# A minibinder against a Lotharella protein

The target is a Maintenance of Photosystem II under High light 2 C-terminal domain-containing protein from Lotharella, possibly just one domain of it. The site lies across several helices and takes in the end of the chain.

Target sequence: MAEHYVVQAVGKLLEISEEMESENLSTATETLFKPGPNGWVTPLVQTLSEMSTTAEQRQSCAALEKSLFQMCNAAESKNIEGMRTAYSSIYSSLYNWAAKTELEGTVHKMLI

The starting binder, 63 residues long: MFRIPREARKYIRKRMKDYPSDDIYRVLYFYLIAYINGELSKEELIKLVDELIDEYKKKKAAQ

In silico complex, binder last:
């Protein structure tokens, strides 16, 4: 369950990272909000919240949600620097959630 | 931002296409952190990445 959403999220975030590095804000914004109105962001947060078993994971999921909303808000404001800052916060929150799970390696792909 | 420099990043991504599984990233993480902290040169990082990938391919082929 969580694996599918984390793998998908990391893939999307890596695409966004490349698009931000190329200063292609419109493509990065499209990647952030696709597919359609629900996208990948909301189901990720909902699934990780449901799968959290420790206080640390619940805290990390709350931080992840905040960081994803920061990226979405930065995208809507056309603030590429805000998106880059949010990327780092998203990594930290997602790693803290996935630490010592089988998904830890997947999250580390965001460093590259 | 704490991402590794672009040139080293591109090299590592290219090498990672040779090994599609995510389990290797748990070990790679430690090399990346050591590089970010200045404990490894770029050349040392690249060497360690190459050795790690070759080791994992060898282990996989032996299965």
């Amino acid at each position: 369950m969580a694996e599918h959403y984390v793998v998908q999220a990391v893939g999307k975030l890596l695409e966004i990272s490349e698009e931000m590095e190329s200063e292609n804000l419109s493509t990065a914004t499209e990647t952030l909000f696709k597919p359609g109105p629900n996208g990948w962001v909301t189901p990720l947060v909902q699934t990780l919240s449901e799968m959290s078993t420790t206080a640390e994971q619940r805290q990390s999921c709350a931080a992840l949600e905040k960081s994803l909303f920061q990226m979405c808000n930065a995208a809507e404001s056309k603030n590429i620097e805000g998106m880059r800052t949010a990327y780092s916060s998203i990594y930290s929150s997602l790693y803290n959630w996935a630490a010592k799970t089988e998904l830890e390696g997947t999250v580390h792909k965001m460093l590259i | 931002m704490f991402r590794i420099p672009r040139e080293a990043r591109k090299y590592i991504r290219k090498r990672m296409k040779d090994y599609p599984s995510d389990d290797i990233y748990r070990v790679l993480y430690f090399y990346l952190i050591a590089y970010i902290n200045g404990e490894l040169s770029k050349e040392e990082l690249i060497k360690l990445v190459d050795e790690l990938i070759d080791e994992y391919k060898k282990k996989k082929a032996a299965q």

The target offers acidic E18 and E21, aromatic Y91, and a C-terminal stretch ending in hydrophobic L111 and I112. All structures and binding effects here are model predictions, and experiments might show otherwise. Each step mutates the parent sequence, the best binder so far, and is compared with it. Mutated residues are the binder's, and the partners they touch are the target's.

## Around the target's C-terminus

Step 1 is R3->H/R9->H/Y25->D/L32->M. Both arginines hydrogen-bond to the backbone of target I112, R3 also bonds to S17, and R9 pairs with E21. Y25 and L32 pack against I112 and its neighbors. Predicted affinity falls, and the model cannot place the binder reliably. Histidine, shorter and mostly neutral, is probably a poor stand-in for arginine, though any of the mutations could contribute.

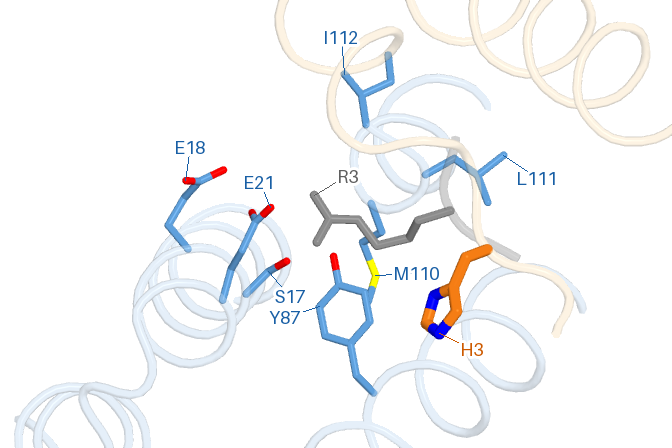
R3->H near target S17, E21 and I112, with the old side chain gray, the new one orange and target residues blue. In every panel, a dashed line is a polar contact in that particular model; the discussion ignores those that don't recur across predictions.

Step 2 makes M1->G/I4->V/R13->Y/Y29->D. M1 rests on target R84, I4 grazes L111, R13 bridges E18 and the I112 backbone, and Y29 lies against H108 and L111. The modelled interaction gets weaker, with no dependable pose. Losing a charge pair and an aromatic surface together may explain it.

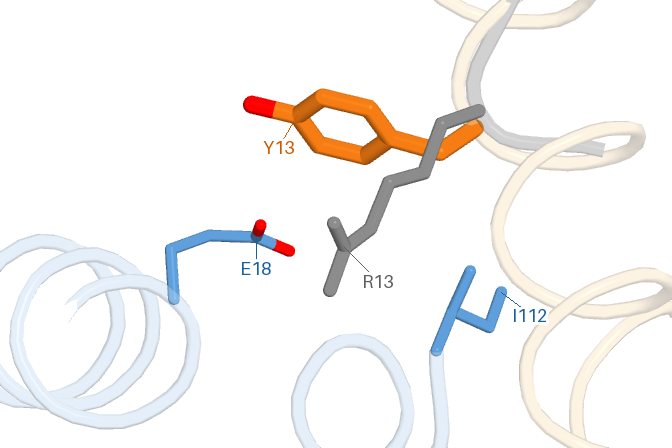
R13->Y with target E18 and I112.

In step 3, S21->D/L28->A/I33->L/K42->L, only L28 touches the target, brushing I112. The variant is less likely to bind, by the model, and its placement is uncertain. The contacts do little to explain this.

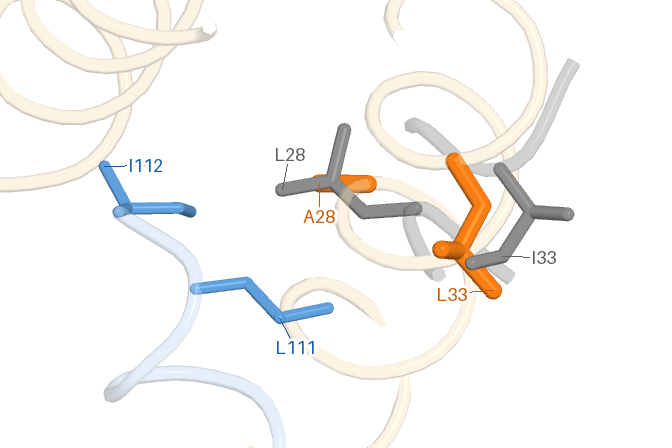
L28->A/I33->L beside target L111 and I112.

Step 4, I12->W/L32->F, enlarges residues that pack on target I112 and, for L32, also L111. This is predicted to impair binding. No clear pose emerges, but the rings may crowd a space suited to aliphatic side chains.

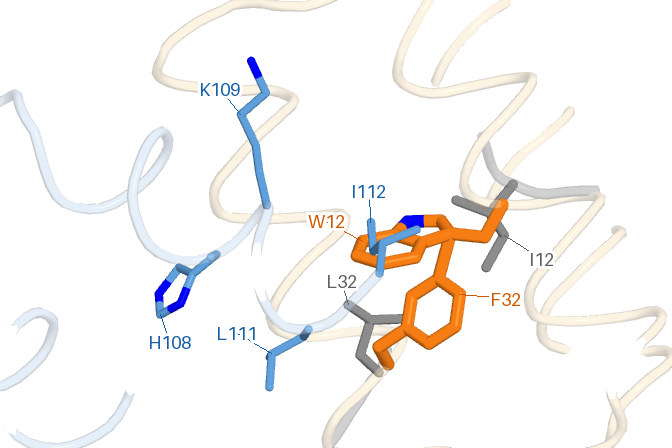
I12->W/L32->F around target L111 and I112.

Step 5 brings R9->D/R13->K/R26->T/L32->S. R9 and R13 pair with target E21 and E18, R26 skims the region from T101 to H108, and L32 covers L111 and I112. The result is a predicted loss, without a settled pose. Aspartate could repel E21, and serine offers little hydrophobic cover.

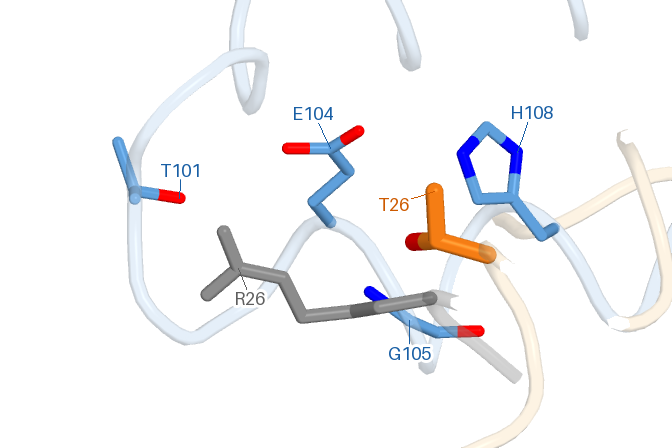
R26->T near target T101, E104, G105 and H108.

## The second helix and the charge pairs

Step 6 tries Y25->F/R26->S/Y29->W/L32->Y. The tyrosines, L32 and, more lightly, R26 lie along the target's C-terminal stretch. Predicted affinity drops and the docking is unresolved. Extra bulk at 29 and 32 is one possible cause.

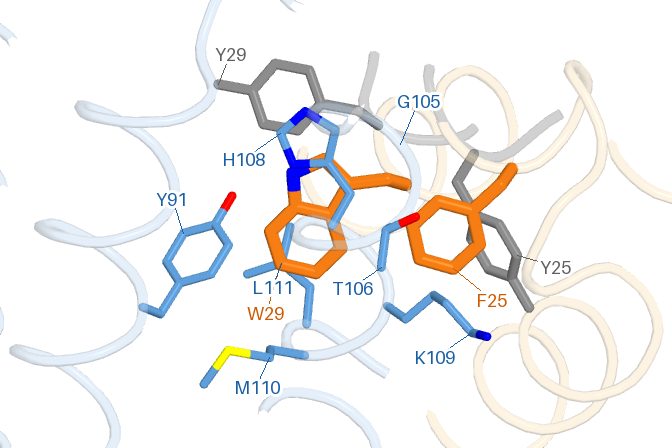
Y25->F/Y29->W with target G105, H108, K109 and L111.

Step 7 is R13->K/Y25->H, where R13 holds target E18 and I112, and Y25 packs against G105, K109 and I112. By the model, binding becomes less likely, with no trustworthy pose. Lysine keeps the charge, so arginine's hydrogen-bonding geometry or tyrosine's larger ring may matter.

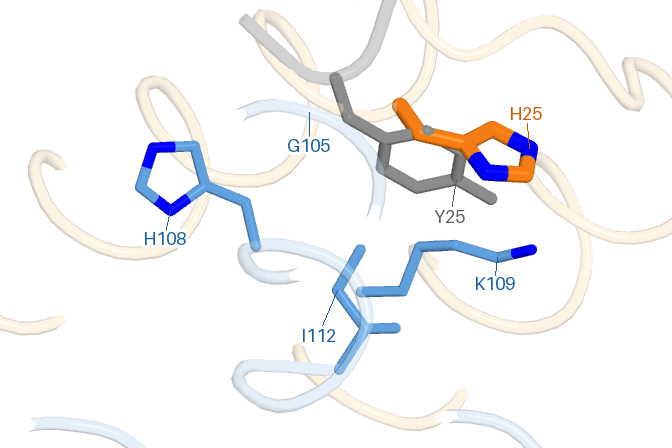
Y25->H with target G105, H108, K109 and I112.

Step 8 makes D22->E/R26->V. D22 bonds to target T106 and pairs with K109, while R26 only skims the surface. The modelled interaction weakens and the pose is uncertain. Glutamate may overreach its partners, or valine may suit the helix poorly.

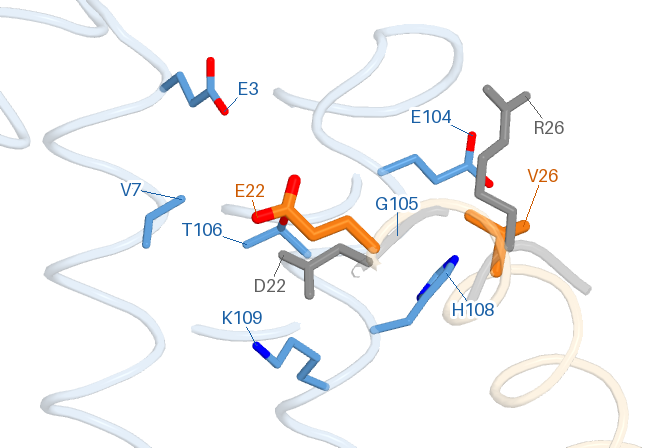
D22->E/R26->V near target G105, T106, H108 and K109.

Step 9, R9->E/R26->A, replaces the arginine linking target E21 and I112, along with the lightly engaged R26. The mutations are predicted to impair binding, and no firm pose appears. An acid facing E21 is the likelier problem.

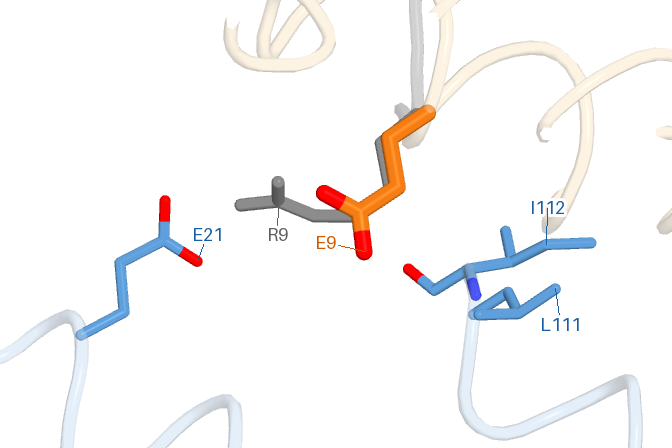
R9->E with target E21, L111 and I112.

## The N-terminal loop and the helical faces

Step 10 is F2->W/I4->P. F2 sits against target S88, Y91 and L111, and I4 grazes L111. Predicted affinity rises, and this becomes the parent sequence. W2 keeps those partners and adds Y87, while P4 still grazes L111. Binder R3 gains a salt bridge to E21 and a bond to the M110 backbone, although R3 and R9 lose their bonds to I112. The larger ring may fill the site better and proline may stiffen the loop, but their effects cannot be separated.

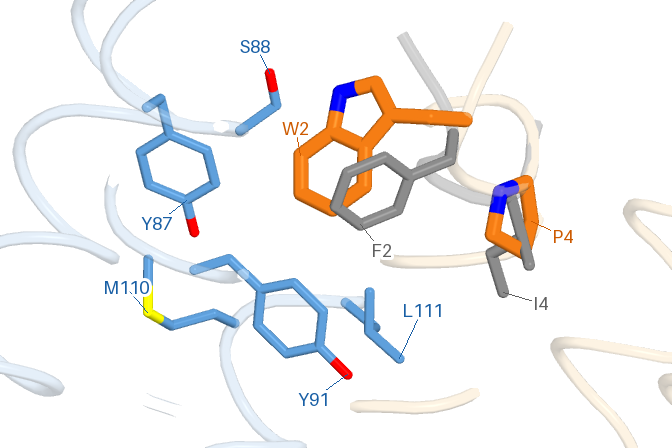
F2->W/I4->P with target Y87, S88, Y91 and L111.

Step 11 makes W2->Y/R13->W/D22->Y/Y29->N. W2 packs around target Y87 and Y91, R13 pairs with E18, D22 pairs with K109, and Y29 covers H108 and L111. Predicted affinity falls sharply, leaving no reliable pose. Removing salt bridges while shrinking aromatic contacts is probably too much.

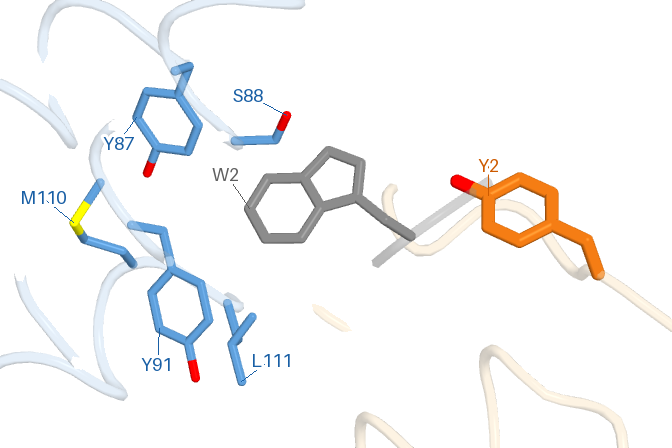
W2->Y with target Y87, S88, Y91 and L111.

In step 12, P4->A/M16->W/Y25->Q/Y29->N, P4 and M16 brush target L111 and I112 respectively, and both tyrosines lie against H108 and its neighbors. A large predicted loss follows, with the binder's position unclear. Amides may be too polar to replace that ring packing.

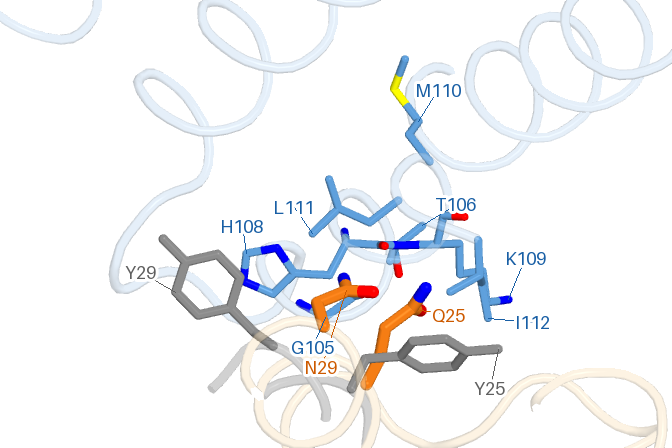
Y25->Q/Y29->N along target G105, H108, K109 and L111.

Step 13, I24->L/F30->Q, changes residues with no lasting hold on the target. The variant is much less likely to bind, by the model, and has no convincing pose. Direct contacts offer no explanation.

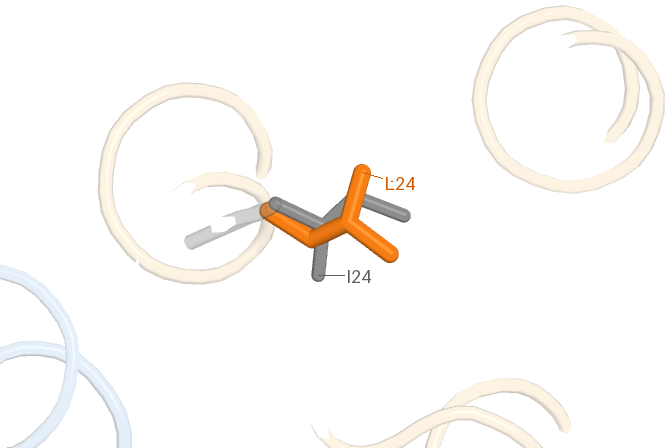
I24->L, with no target residue close enough to draw.

Step 14 is R3->F/R9->Q/D22->N/L32->M. R3 and R9 pair with target E21, D22 pairs with K109, and L32 packs on L111 and I112. The modelled interaction gets far weaker and the placement is doubtful, plausibly because those charge pairs are neutralized together.

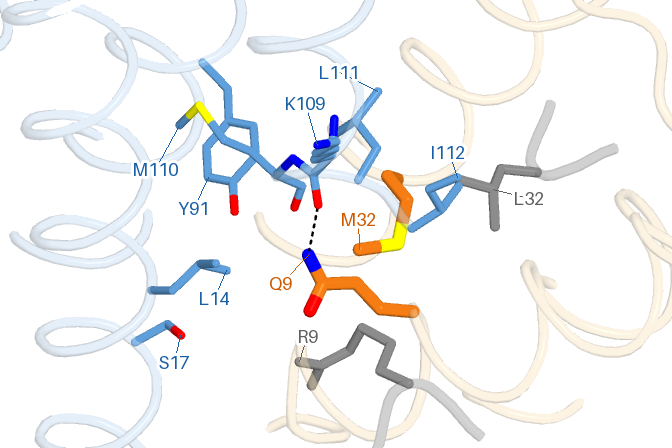
R9->Q/L32->M near target S17, L111 and I112.

Step 15 tries R9->E/L28->V. R9 contacts target E21 and I112, and L28 just reaches I112. This is predicted to impair binding severely, again without a firm pose. Every variant replacing R9 has lost ground, which suggests the arginine matters, though it is never mutated alone.

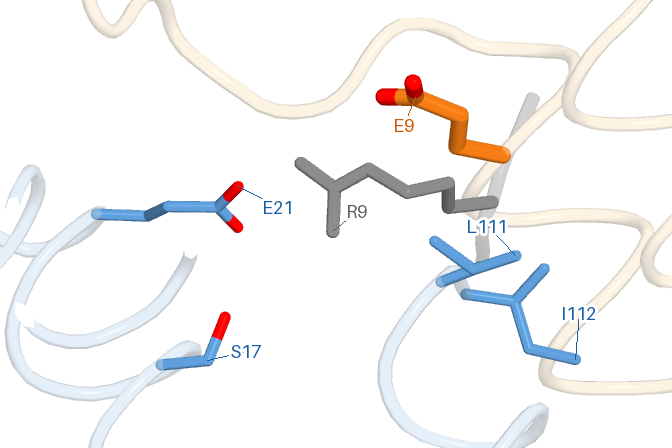
R9->E with target S17, E21 and I112.

Step 16 brings W2->F/R3->H/R6->K/Y25->E. W2 packs around target Y87, R3 and R6 pair with E21, R6 also pairs with E18, and Y25 lies along the C-terminal stretch. Predicted affinity drops steeply, and the pose is unresolved. Smaller rings, the lost charge at 3 and an acid at 25 could all contribute.

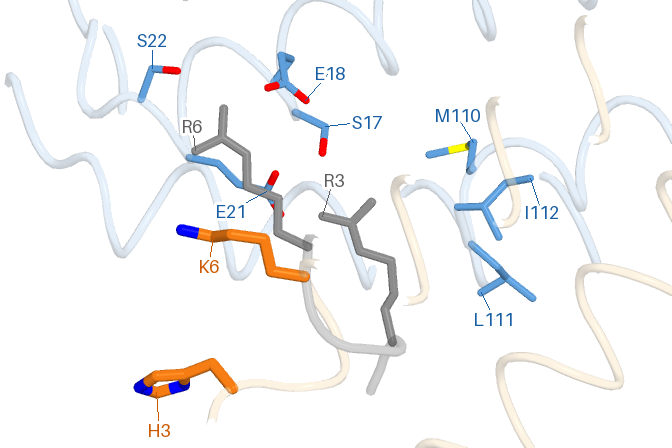
R3->H/R6->K near target S17, E18 and E21.

Step 17 is Y29->A/F30->Q. Y29 covers target H108 and L111, while F30 has no stable partner. The outcome is a predicted gain, and the variant becomes the parent sequence. The pose shifts: A29 packs on target Y95 and H108, Q30 meets Y95, and W2 leaves S88, Y91 and L111 for S17, M20 and R84. F30->Q was also part of the loss in step 13, so its value seems to depend on context. Alanine may let the helix settle against Y95 in a way that the aspartate, asparagine and tryptophan variants did not.

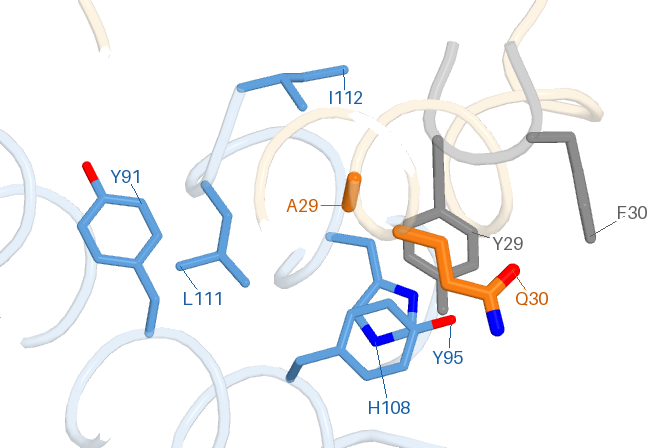
Y29->A/F30->Q with target Y91, Y95 and H108.

Step 18 makes R6->K/M16->I/I24->L/V27->I. R6 pairs with target E18, M16 packs on I112, and I24 and V27 have no consistent target contact. The modelled interaction gets stronger, and the mutations are kept. K6 preserves the E18 salt bridge, I16 only brushes I112, and binder D22 and Y25 gain packing on G105. Subtle repacking within the binder may be responsible. R6->K and I24->L both appeared in earlier losses, so neither is harmful in every setting.

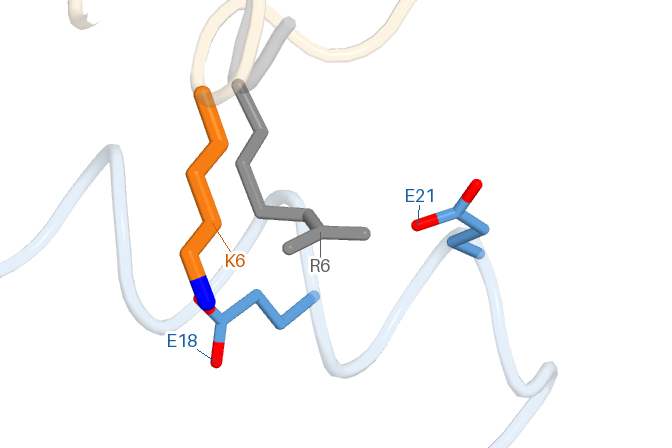
R6->K with target E18 and E21.

## What this target wants

The best design carries the mutations of steps 10, 17 and 18. Its predicted binding is far better than at the start, and its interface is modelled with confidence.

Its sequence: MWRPPKEARKYIRKRIKDYPSDDLYRILAQYLIAYINGELSKEELIKLVDELIDEYKKKKAAQ

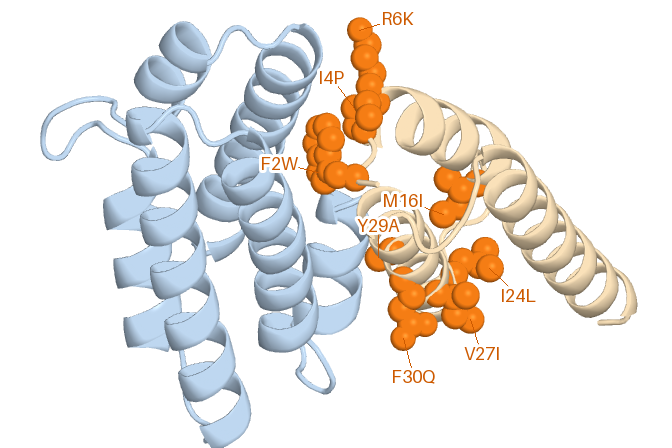
The final complex, with the target pale blue, the binder pale orange and side chains that differ from the start as orange spheres.

The predictions favor a binder that surrounds target I112, with aliphatic I12, L28 and L32 against it and arginines 9 and 13 bonding to its backbone. In the N-terminal segment they favor a large aromatic at 2 against target S17, M20, R84 and Y87, prolines at 4 and 5 packing nearby, and a positive charge at 6 for E18.

On the binder's second helix, the favored pattern is tyrosine at 25 against target G105, H108 and K109, a small residue at 29, and glutamine at 30 bonding to Y95. Binder R26, I33, I36 and N37 extend this face across target Y95, Y91, Y87 and S88.

The predictions argue against acids at binder position 9, non-aromatic polar residues at 25, and bulky rings at 12 or 32. Since every step combines mutations, these are inferences about each position, and they may change with the pose.